A nanobody against a DUF3299 domain-containing protein from Caulobacter

The target is a DUF3299 domain-containing protein from Caulobacter, and the sequence shown may be only one domain of it. The binder is a nanobody of 124 residues, a single antibody domain that meets its target mainly through three loops, CDR1, CDR2 and CDR3. Every structure and every outcome described here was computed, not measured: each verdict is a model's forecast of binding, read from its view of the interface. Both chains are numbered sequentially from their first residue.

Target sequence: MILRRRLLTGAVALAALAPLSRARAHPGGDEQDISRDPMWAVLAATTLSQSPPDYAYQAQYPTEVRRLDGREIEISGFITPLSMERHARQFLLTRYAIDCCPENQPNELVEVLAEQPVLQQKSEQVRLRGRFQVQDNGQVGLLFRLAGAALV

Starting binder sequence: QVQLQESGGGLVQAGGSLKLSCTASGLYLKYMTVGWFRQIARKKREFVASIGWRRRSTNYLDSVKGRFIISRDDAKNTLYLQMNSLKPEDTAVYYCAADYGLGPITKEDLYRYWGQGTQVTVSS

Predicted complex (target, then binder):
């Protein structure tokens, strides 16, 4: 985008870099692409390890995360669609927006099972309430589920 | 409606090449880990190759490493398996699979979505 207001004498030609990257991975520094919900810091304290021979993931859930298991929580984040449906009951809630950098790590994804279909829009954060569940799927990196989820 | 559909199978002589494709409908592969499995006659289905969704990391069955190349084209919602230097032992039904994984998943029980399979036959 070229912003043009007024020409001044003695202008230094600082090239306006091509600022638009709609179809590309976006840098993680954009505040619109990051959820600031403090719940993500709680979940992100979960660590993963892998061991031979099958390199299955093992999760180390902190006590604070385990205390949430089975409880109703609220969490804000971005929808990462899994299906092409306009409204879906199953999707991921993520700390960083889809196509944003940095990449969402295993502890920055929540599998959502919604009570009613939710519009799979990508532009805004959503706030969901549901029953939080800890999962240990071995090689699968889905550590968390929000069941019976609904928009708040 | 979610479907994975394999294509590109067939009969090929030993030493030859085939390229398998798997196209998804109703599902975005670009947000998933995807992989190939095969069923050799009278054996359990075995892992062949997988590729992660964000990190593009790959994992291969040892016996195909260096001969098979997994790739993805997210714009076409399609997964590929280039199979080179084919051997009679590679004769199998090949299945594509997808799931919400971080890196390449090797265990078939962790894949939620499956294709119907395509036959590859390698003659000596």
């Amino acid at each position: 985008m070229i912003l043009r207001r007024r020409l001044l004498t003695g202008a230094v030609a600082l090239a306006a870099l091509a600022p638009l990257s709609r179809a590309r991975a976006h840098p993680g520094g954009d505040e619109q692409d990051i959820s600031r919900d403090p719940m993500w810091a709680v979940l992100a304290a979960t660590t993963l390890s892998q061991s031979p021979p099958d390199y299955a993931y093992q999760a180390q859930y902190p006590t604070e995360v385990r205390r949430l298991d089975g409880r109703e929580i609220e969490i804000s984040g971005f929808i990462t669609p899994l299906s092409m449906e306009r409204h879906a009951r199953q999707f991921l809630l993520t700390r960083y927006a889809i196509d944003c950098c940095p990449e969402n790590q295993p502890n920055e994804l929540v599998e959502v099972l919604a009570e009613q279909p939710v519009l799979q829009q990508k532009s805004e954060q959503v706030r969901l309430r549901g029953r939080f569940q800890v999962q240990d799927n071995g090689q699968v990196g889905l550590l968390f589920r929000l069941a019976g989820a609904a928009l708040v | 409606q979610v479907q994975l559909q394999e294509s590109g199978g067939g009969l090929v002589q030993a030493g030859g090449s085939l390229k398998l494709s798997c196209t998804a409908s109703g599902l975005y592969l670009k947000y998933m880990t995807v992989g190939w499995f095969r069923q050799i006659a009278r054996k359990k289905r075995e892992f062949v190759a997988s590729i992660g969704w964000r990190r593009r990391s790959t994992n291969y069955l040892d016996s195909v490493k260096g001969r098979f190349i997994i790739s993805r084209d997210d714009a076409k919602n399609t997964l590929y398996l280039q199979m080179n230097s084919l051997k009679p032992e590679d004769t199998a039904v090949y299945y594509c699979a997808a799931d919400y994984g971080l890196g390449p998943i090797t265990k078939e029980d962790l894949y939620r979505y499956w294709g119907q399979g395509t036959q590859v036959t390698v003659s000596s």

The site on the target is built mostly from loops, with a few strand residues among them. It offers greasy surface at Pro81, Leu82, Met84, Pro106, Val140 and Leu142, aromatic rings at Tyr55 and Tyr57, and acidic groups at Asp54, Asp99, Glu103 and Glu111. In the starting model, CDR1 lay along target residues 80 to 84, with binder Tyr28 packed against Pro81, Ser83 and Met84 and paired through its backbone with Leu82. CDR2 touched Glu103 through Arg54. CDR3 supplied the rest, including Tyr100 against Leu82 and Leu142, Leu102 against Pro106, and a salt bridge from Arg112 to Glu111.

The first candidate carried Gly26Gln, at the start of CDR1. Swapped into the starting design, the change was predicted not to alter binding to the target, so the starting design remained the best design so far. Gly26 had made a backbone-to-backbone hydrogen bond with target Met84, and Gln26 made the same one. The new side chain gained no contact of its own, which probably explains the even result.

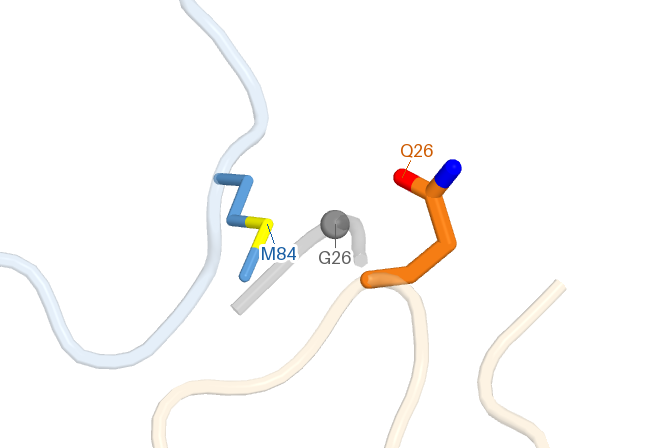
Gly26Gln beside target Met84, with the old side chain in gray, the new one in orange and the target's residues in blue. Only one of the repeated predictions is pictured each time, with dashes for its possible hydrogen bonds; only those that persist from model to model count as bonds in the text.

The next candidate carried Leu102Phe, in CDR3. Its predicted affinity, set against the best design so far, came out even, and the mutation was not kept. Leu102 had packed on target Pro106 alone, whereas Phe102 reached Pro106, Leu109, Gly141 and Leu142. Elsewhere, binder Tyr31 gained contact with Leu82 while Leu110 lost its packing on Gln139. The larger ring suited a greasy patch, but the added contact apparently brought no net benefit.

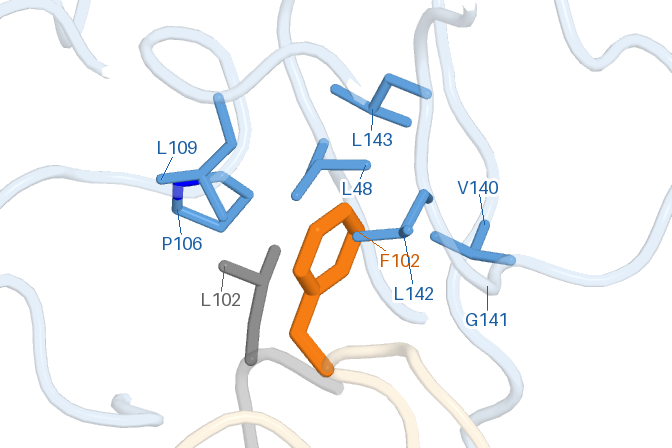
Leu102Phe among target residues Leu48, Pro106, Leu109, Val140, Gly141, Leu142 and Leu143.

Lys107Arg followed, further along CDR3. For this variant the predicted strength of binding persisted, and the best design so far stayed as it was. Lys107 had formed a salt bridge with target Asp54, packed on Gln139 and hydrogen-bonded to Gln139 through its backbone. Arg107 kept the positive charge but was left with only a marginal contact to Asp54. The contacts alone would suggest a loss, and they do not explain why none was predicted.

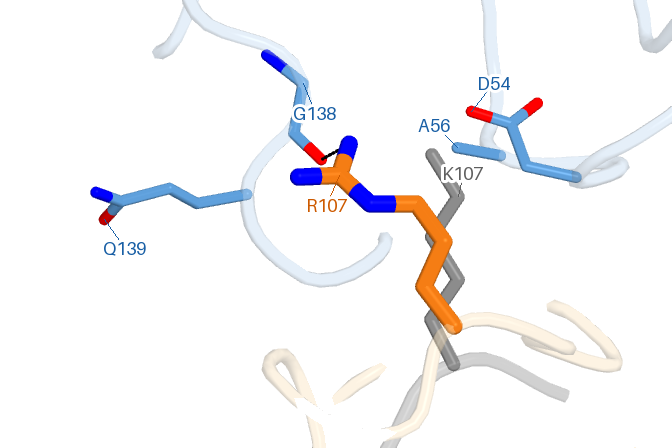
Lys107Arg near target residues Asp54, Ala56, Gly138 and Gln139.

Tyr31Trp came next, in CDR1. With this mutation included, the binder was predicted to track the best design so far closely, so Tyr31 was retained. Tyr31 had rested on target Thr80; Trp31 covered Thr80, Leu82 and Ile98. Both side chains are large and aromatic, and the wider contact of tryptophan seems to have added little that counted.

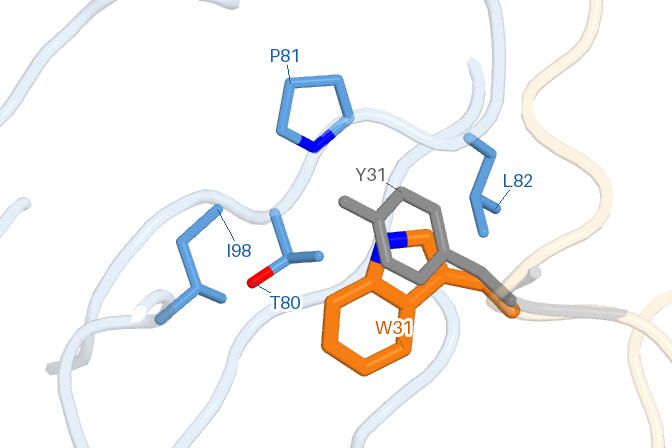
Tyr31Trp against target residues Thr80, Pro81, Leu82 and Ile98, with the old binder laid onto the new pose.

The following candidate carried Tyr100Arg, in CDR3. In terms of binding the target, it presumably made the binder superior to the best design so far, and it was carried forward. Tyr100 had packed on target Leu82 and Leu142. Arg100 kept both contacts and added a salt bridge with Glu111. Nearby, Met32 now packed on Leu82, and Leu102 packed on Leu109 and paired through its backbone with Val140. A positive charge facing an acidic residue is a likely source of the gain, though the neighboring contacts may have shared in it.

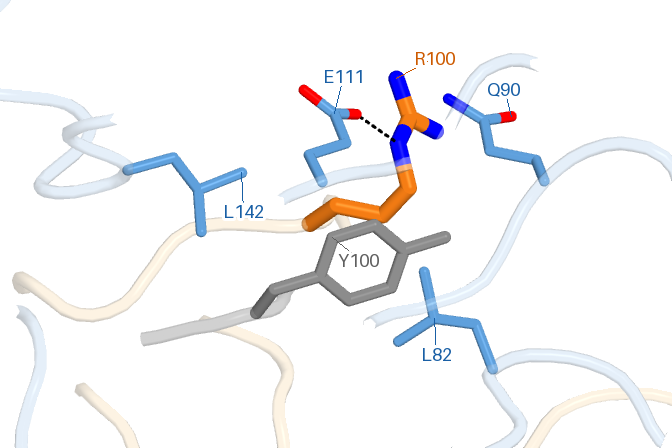
Tyr100Arg with target residues Leu82, Gln90, Glu111 and Leu142.

With Arg100 in place, Ser57Tyr was tried in CDR2. Swapped into the best design so far, the change was predicted to boost binding to the target, and it too was carried forward. Ser57 had made only slight contact with target Gln50. Tyr57 packed on Gln50 and on the ring of target Tyr55, and binder Pro104 also came to rest on Tyr55. The small serine probably left this area underused, and a large aromatic side chain could cover it.

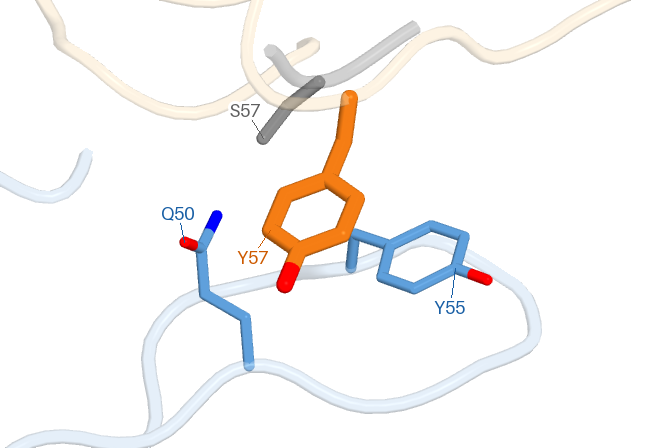
Ser57Tyr with target residues Gln50 and Tyr55.

Gly103Pro was then introduced in CDR3. The predicted affinity of this variant, set against the best design so far, came out behind, and Gly103 was kept. Gly103 had paired backbone to backbone with target Val140. Pro103 lost that bond and packed on target Tyr57 and Gly141 instead. Leu102 lost its own backbone bond with Val140, and Asn59 lost its packing on Asp54. Proline is rigid and has no backbone N–H, so it was probably ill suited to a loop that binds through its backbone.

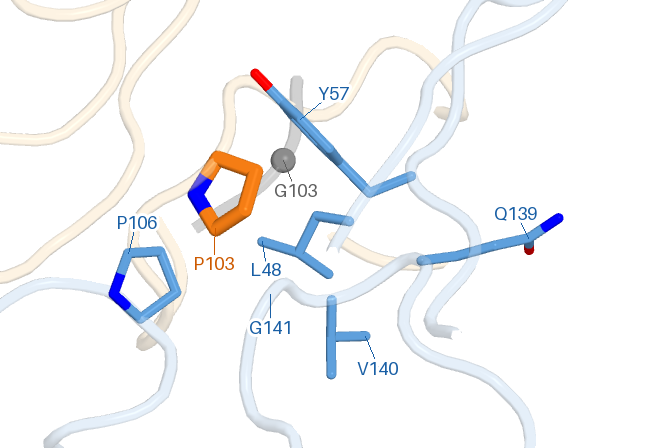
Gly103Pro near target residues Leu48, Tyr57, Pro106, Gln139, Val140 and Gly141.

Lys30Arg was the next mutation, in CDR1. For this variant the predicted strength of binding persisted, and the best design so far was unchanged. Lys30 had no steady contact in that model, while Arg30 packed on target Ile98 and formed a salt bridge with Asp99. The starting model had shown Lys30 making the same salt bridge, so either basic side chain can probably serve here.

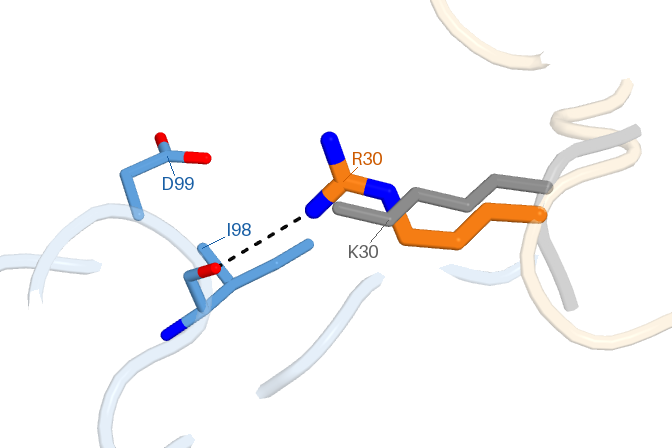
Lys30Arg beside target residues Ile98 and Asp99.

Gly101Ala came next, in CDR3. With it included, the binder was predicted to underperform the best design so far, and Gly101 stayed. Gly101 had only grazed target Val140 and Leu142, and Ala101 packed on Val140. An extra contact was therefore accompanied by a loss, which the contacts do not explain. The added methyl group may simply have been too bulky for this spot.

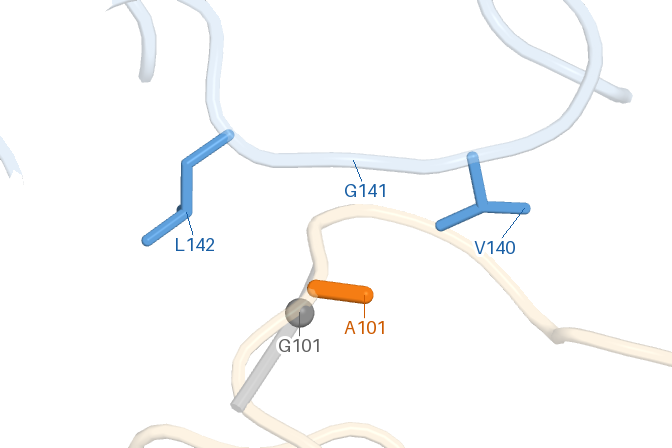
Gly101Ala near target residues Val140, Gly141 and Leu142.

Arg54Leu followed, in CDR2. In terms of binding the target, it presumably left the binder on par with the best design so far, and Arg54 was retained. Arg54 had packed on target Glu103 and formed a salt bridge with it. Leu54 gave up that charge pairing and packed on Gln50 and Pro106, while Leu102 lost its packing on Leu109 and its backbone bond with Val140. Greasy contact may have offset the lost charge pairing.

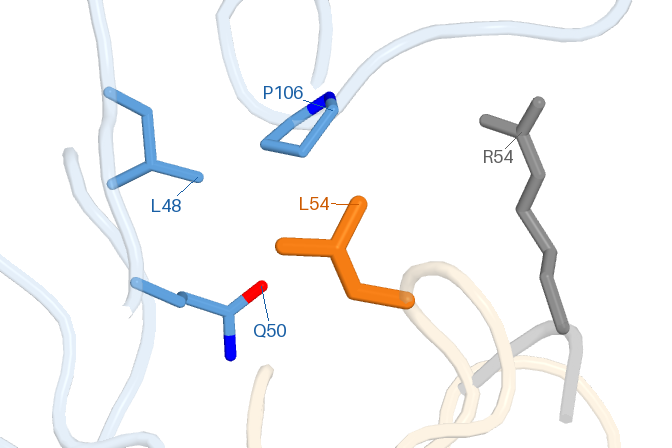
Arg54Leu with target residues Leu48, Gln50 and Pro106, with the old binder laid onto the new pose.

Tyr28Arg was then tried in CDR1. Swapped into the best design so far, the change was predicted to impair binding to the target severely, and Tyr28 was kept. Tyr28 had packed on target Pro81, Ser83 and Met84 and paired through its backbone with Leu82. Arg28 still touched Met84, and its side chain hydrogen-bonded to the backbone of Ser83, but the contact with Pro81 and the bond with Leu82 were gone. It also brought a positive charge close to target Lys122, a likely source of repulsion.

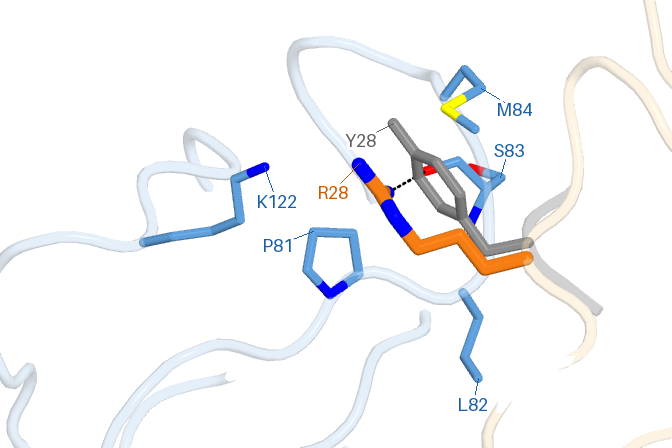
Tyr28Arg among target residues Pro81, Leu82, Ser83, Met84 and Lys122.

Position 54 was revisited with Arg54Tyr. The predicted affinity of this variant, set against the best design so far, came out even, and Arg54 again remained. The salt bridge with target Glu103 was lost. Tyr54 instead packed on Tyr57 and Pro106, hydrogen-bonded to Gln105, and bonded to Tyr57 through its backbone. Arg100 lost its packing on Leu142, and Leu102 its packing on Leu109. The new contacts seem to have roughly balanced those given up.

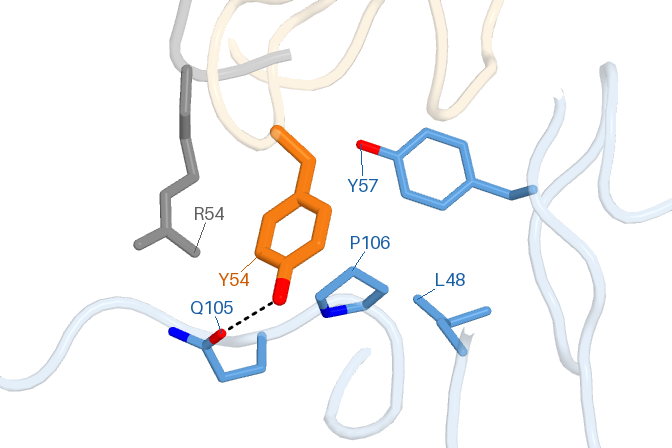
Arg54Tyr with target residues Leu48, Tyr57, Gln105 and Pro106, with the old binder laid onto the new pose.

The next candidate carried Met32His, in CDR1. For this variant the predicted strength of binding grew, and His32 was carried forward with Arg100 and Tyr57. Met32 had packed on target Leu82, and His32 packed on the same residue. The listed contacts do not explain the gain.

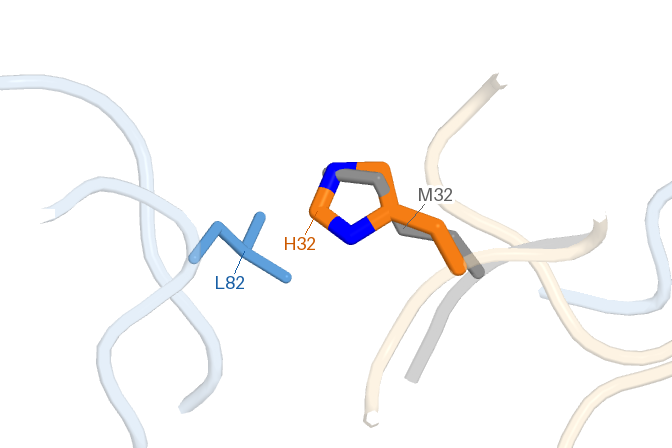
Met32His beside target Leu82.

Gly101Ala was tried again, now alongside His32. With it included, the binder was predicted to underperform the best design so far by a wide margin, and Gly101 stayed. Ala101 again packed on target Val140. This time, however, Gly103 lost its backbone bonds with Gln139 and Val140, and Ile105 lost its packing on Gln139. Even one added methyl group may have disturbed how this part of CDR3 settled.

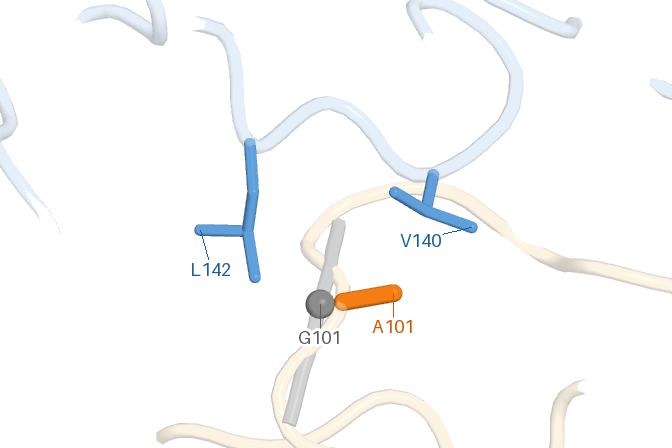
Gly101Ala, in the later background, near target residues Val140 and Leu142.

Ile105Thr followed, also in CDR3. In terms of binding the target, it presumably made the binder far inferior to the best design so far, and Ile105 was kept. Ile105 had packed on target Gln139 and Val140, whereas Thr105 made only a faint contact with Asp54. Backbone bonds from Gly103 and Thr106 to Gln139 disappeared as well, although Arg56 gained a salt bridge with Glu103. Threonine is smaller and more polar than isoleucine, and so probably a poorer match for this packing.

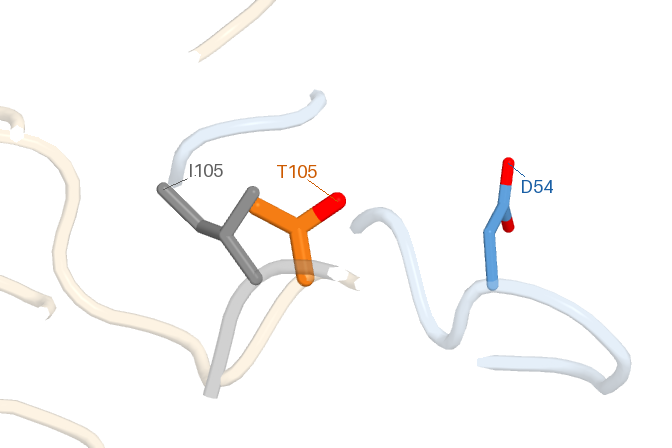
Ile105Thr near target Asp54, with the old binder laid onto the new pose.

Gly103Pro was also tried a second time, alongside His32. Swapped into the best design so far, the change was predicted to impair binding to the target severely, and Gly103 was retained. The backbone bonds from Gly103 to target Gln139 and Val140 were lost, and Pro103 packed on Tyr57 and Val140 instead. Ile105 lost its packing on both Gln139 and Val140, and the hydrogen bond from the Asn59 side chain to the backbone of Asp54 vanished. As before, proline probably could not support the backbone pairing that glycine allowed.

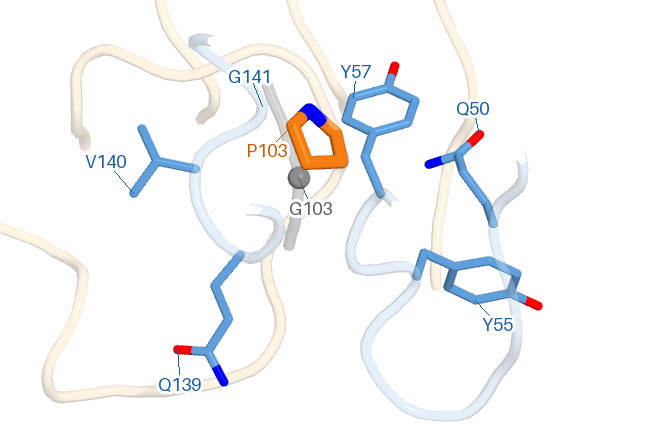
Gly103Pro, in the later background, near target residues Gln50, Tyr55, Tyr57, Gln139, Val140 and Gly141.

The overall best design was therefore the starting nanobody with Met32His + Ser57Tyr + Tyr100Arg, predicted to bind far better than the starting design.

Final binder sequence: QVQLQESGGGLVQAGGSLKLSCTASGLYLKYHTVGWFRQIARKKREFVASIGWRRRYTNYLDSVKGRFIISRDDAKNTLYLQMNSLKPEDTAVYYCAADRGLGPITKEDLYRYWGQGTQVTVSS

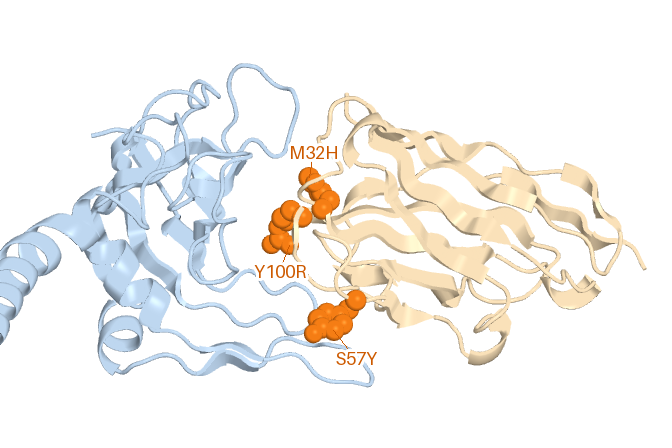
The whole final complex, with the target in pale blue, the binder in pale orange and the side chains that differ from the start as orange spheres.

Taken together, the predictions favor a binder that meets this target along two edges. At target residues 80 to 84, they favor an aromatic tyrosine at binder position 28, where arginine was heavily penalized. Position 32 did better with histidine than with methionine, for reasons that remain unclear. At target residues 139 to 142, CDR3 appears to work largely through its backbone. Glycine was preferred at positions 101 and 103, since alanine at the first and proline at the second were each marked down in two backgrounds. Position 105 favored the greasy isoleucine over threonine.

Between these edges, position 100 favored a long, positively charged side chain that can pack on Leu82 and Leu142 while reaching Glu111. Position 57 favored a large aromatic one to cover Gln50 and Tyr55. Other positions were more forgiving: glutamine at 26, arginine at 30 or 107, tryptophan at 31, leucine or tyrosine at 54 and phenylalanine at 102 all came out level with the residues they replaced. What the predictions advise against is positive charge near Lys122, and added bulk or rigidity in the glycine-rich stretch of CDR3. They also caution that a new contact is not in itself a gain, because several mutations added contacts and were predicted to bind no better, or worse.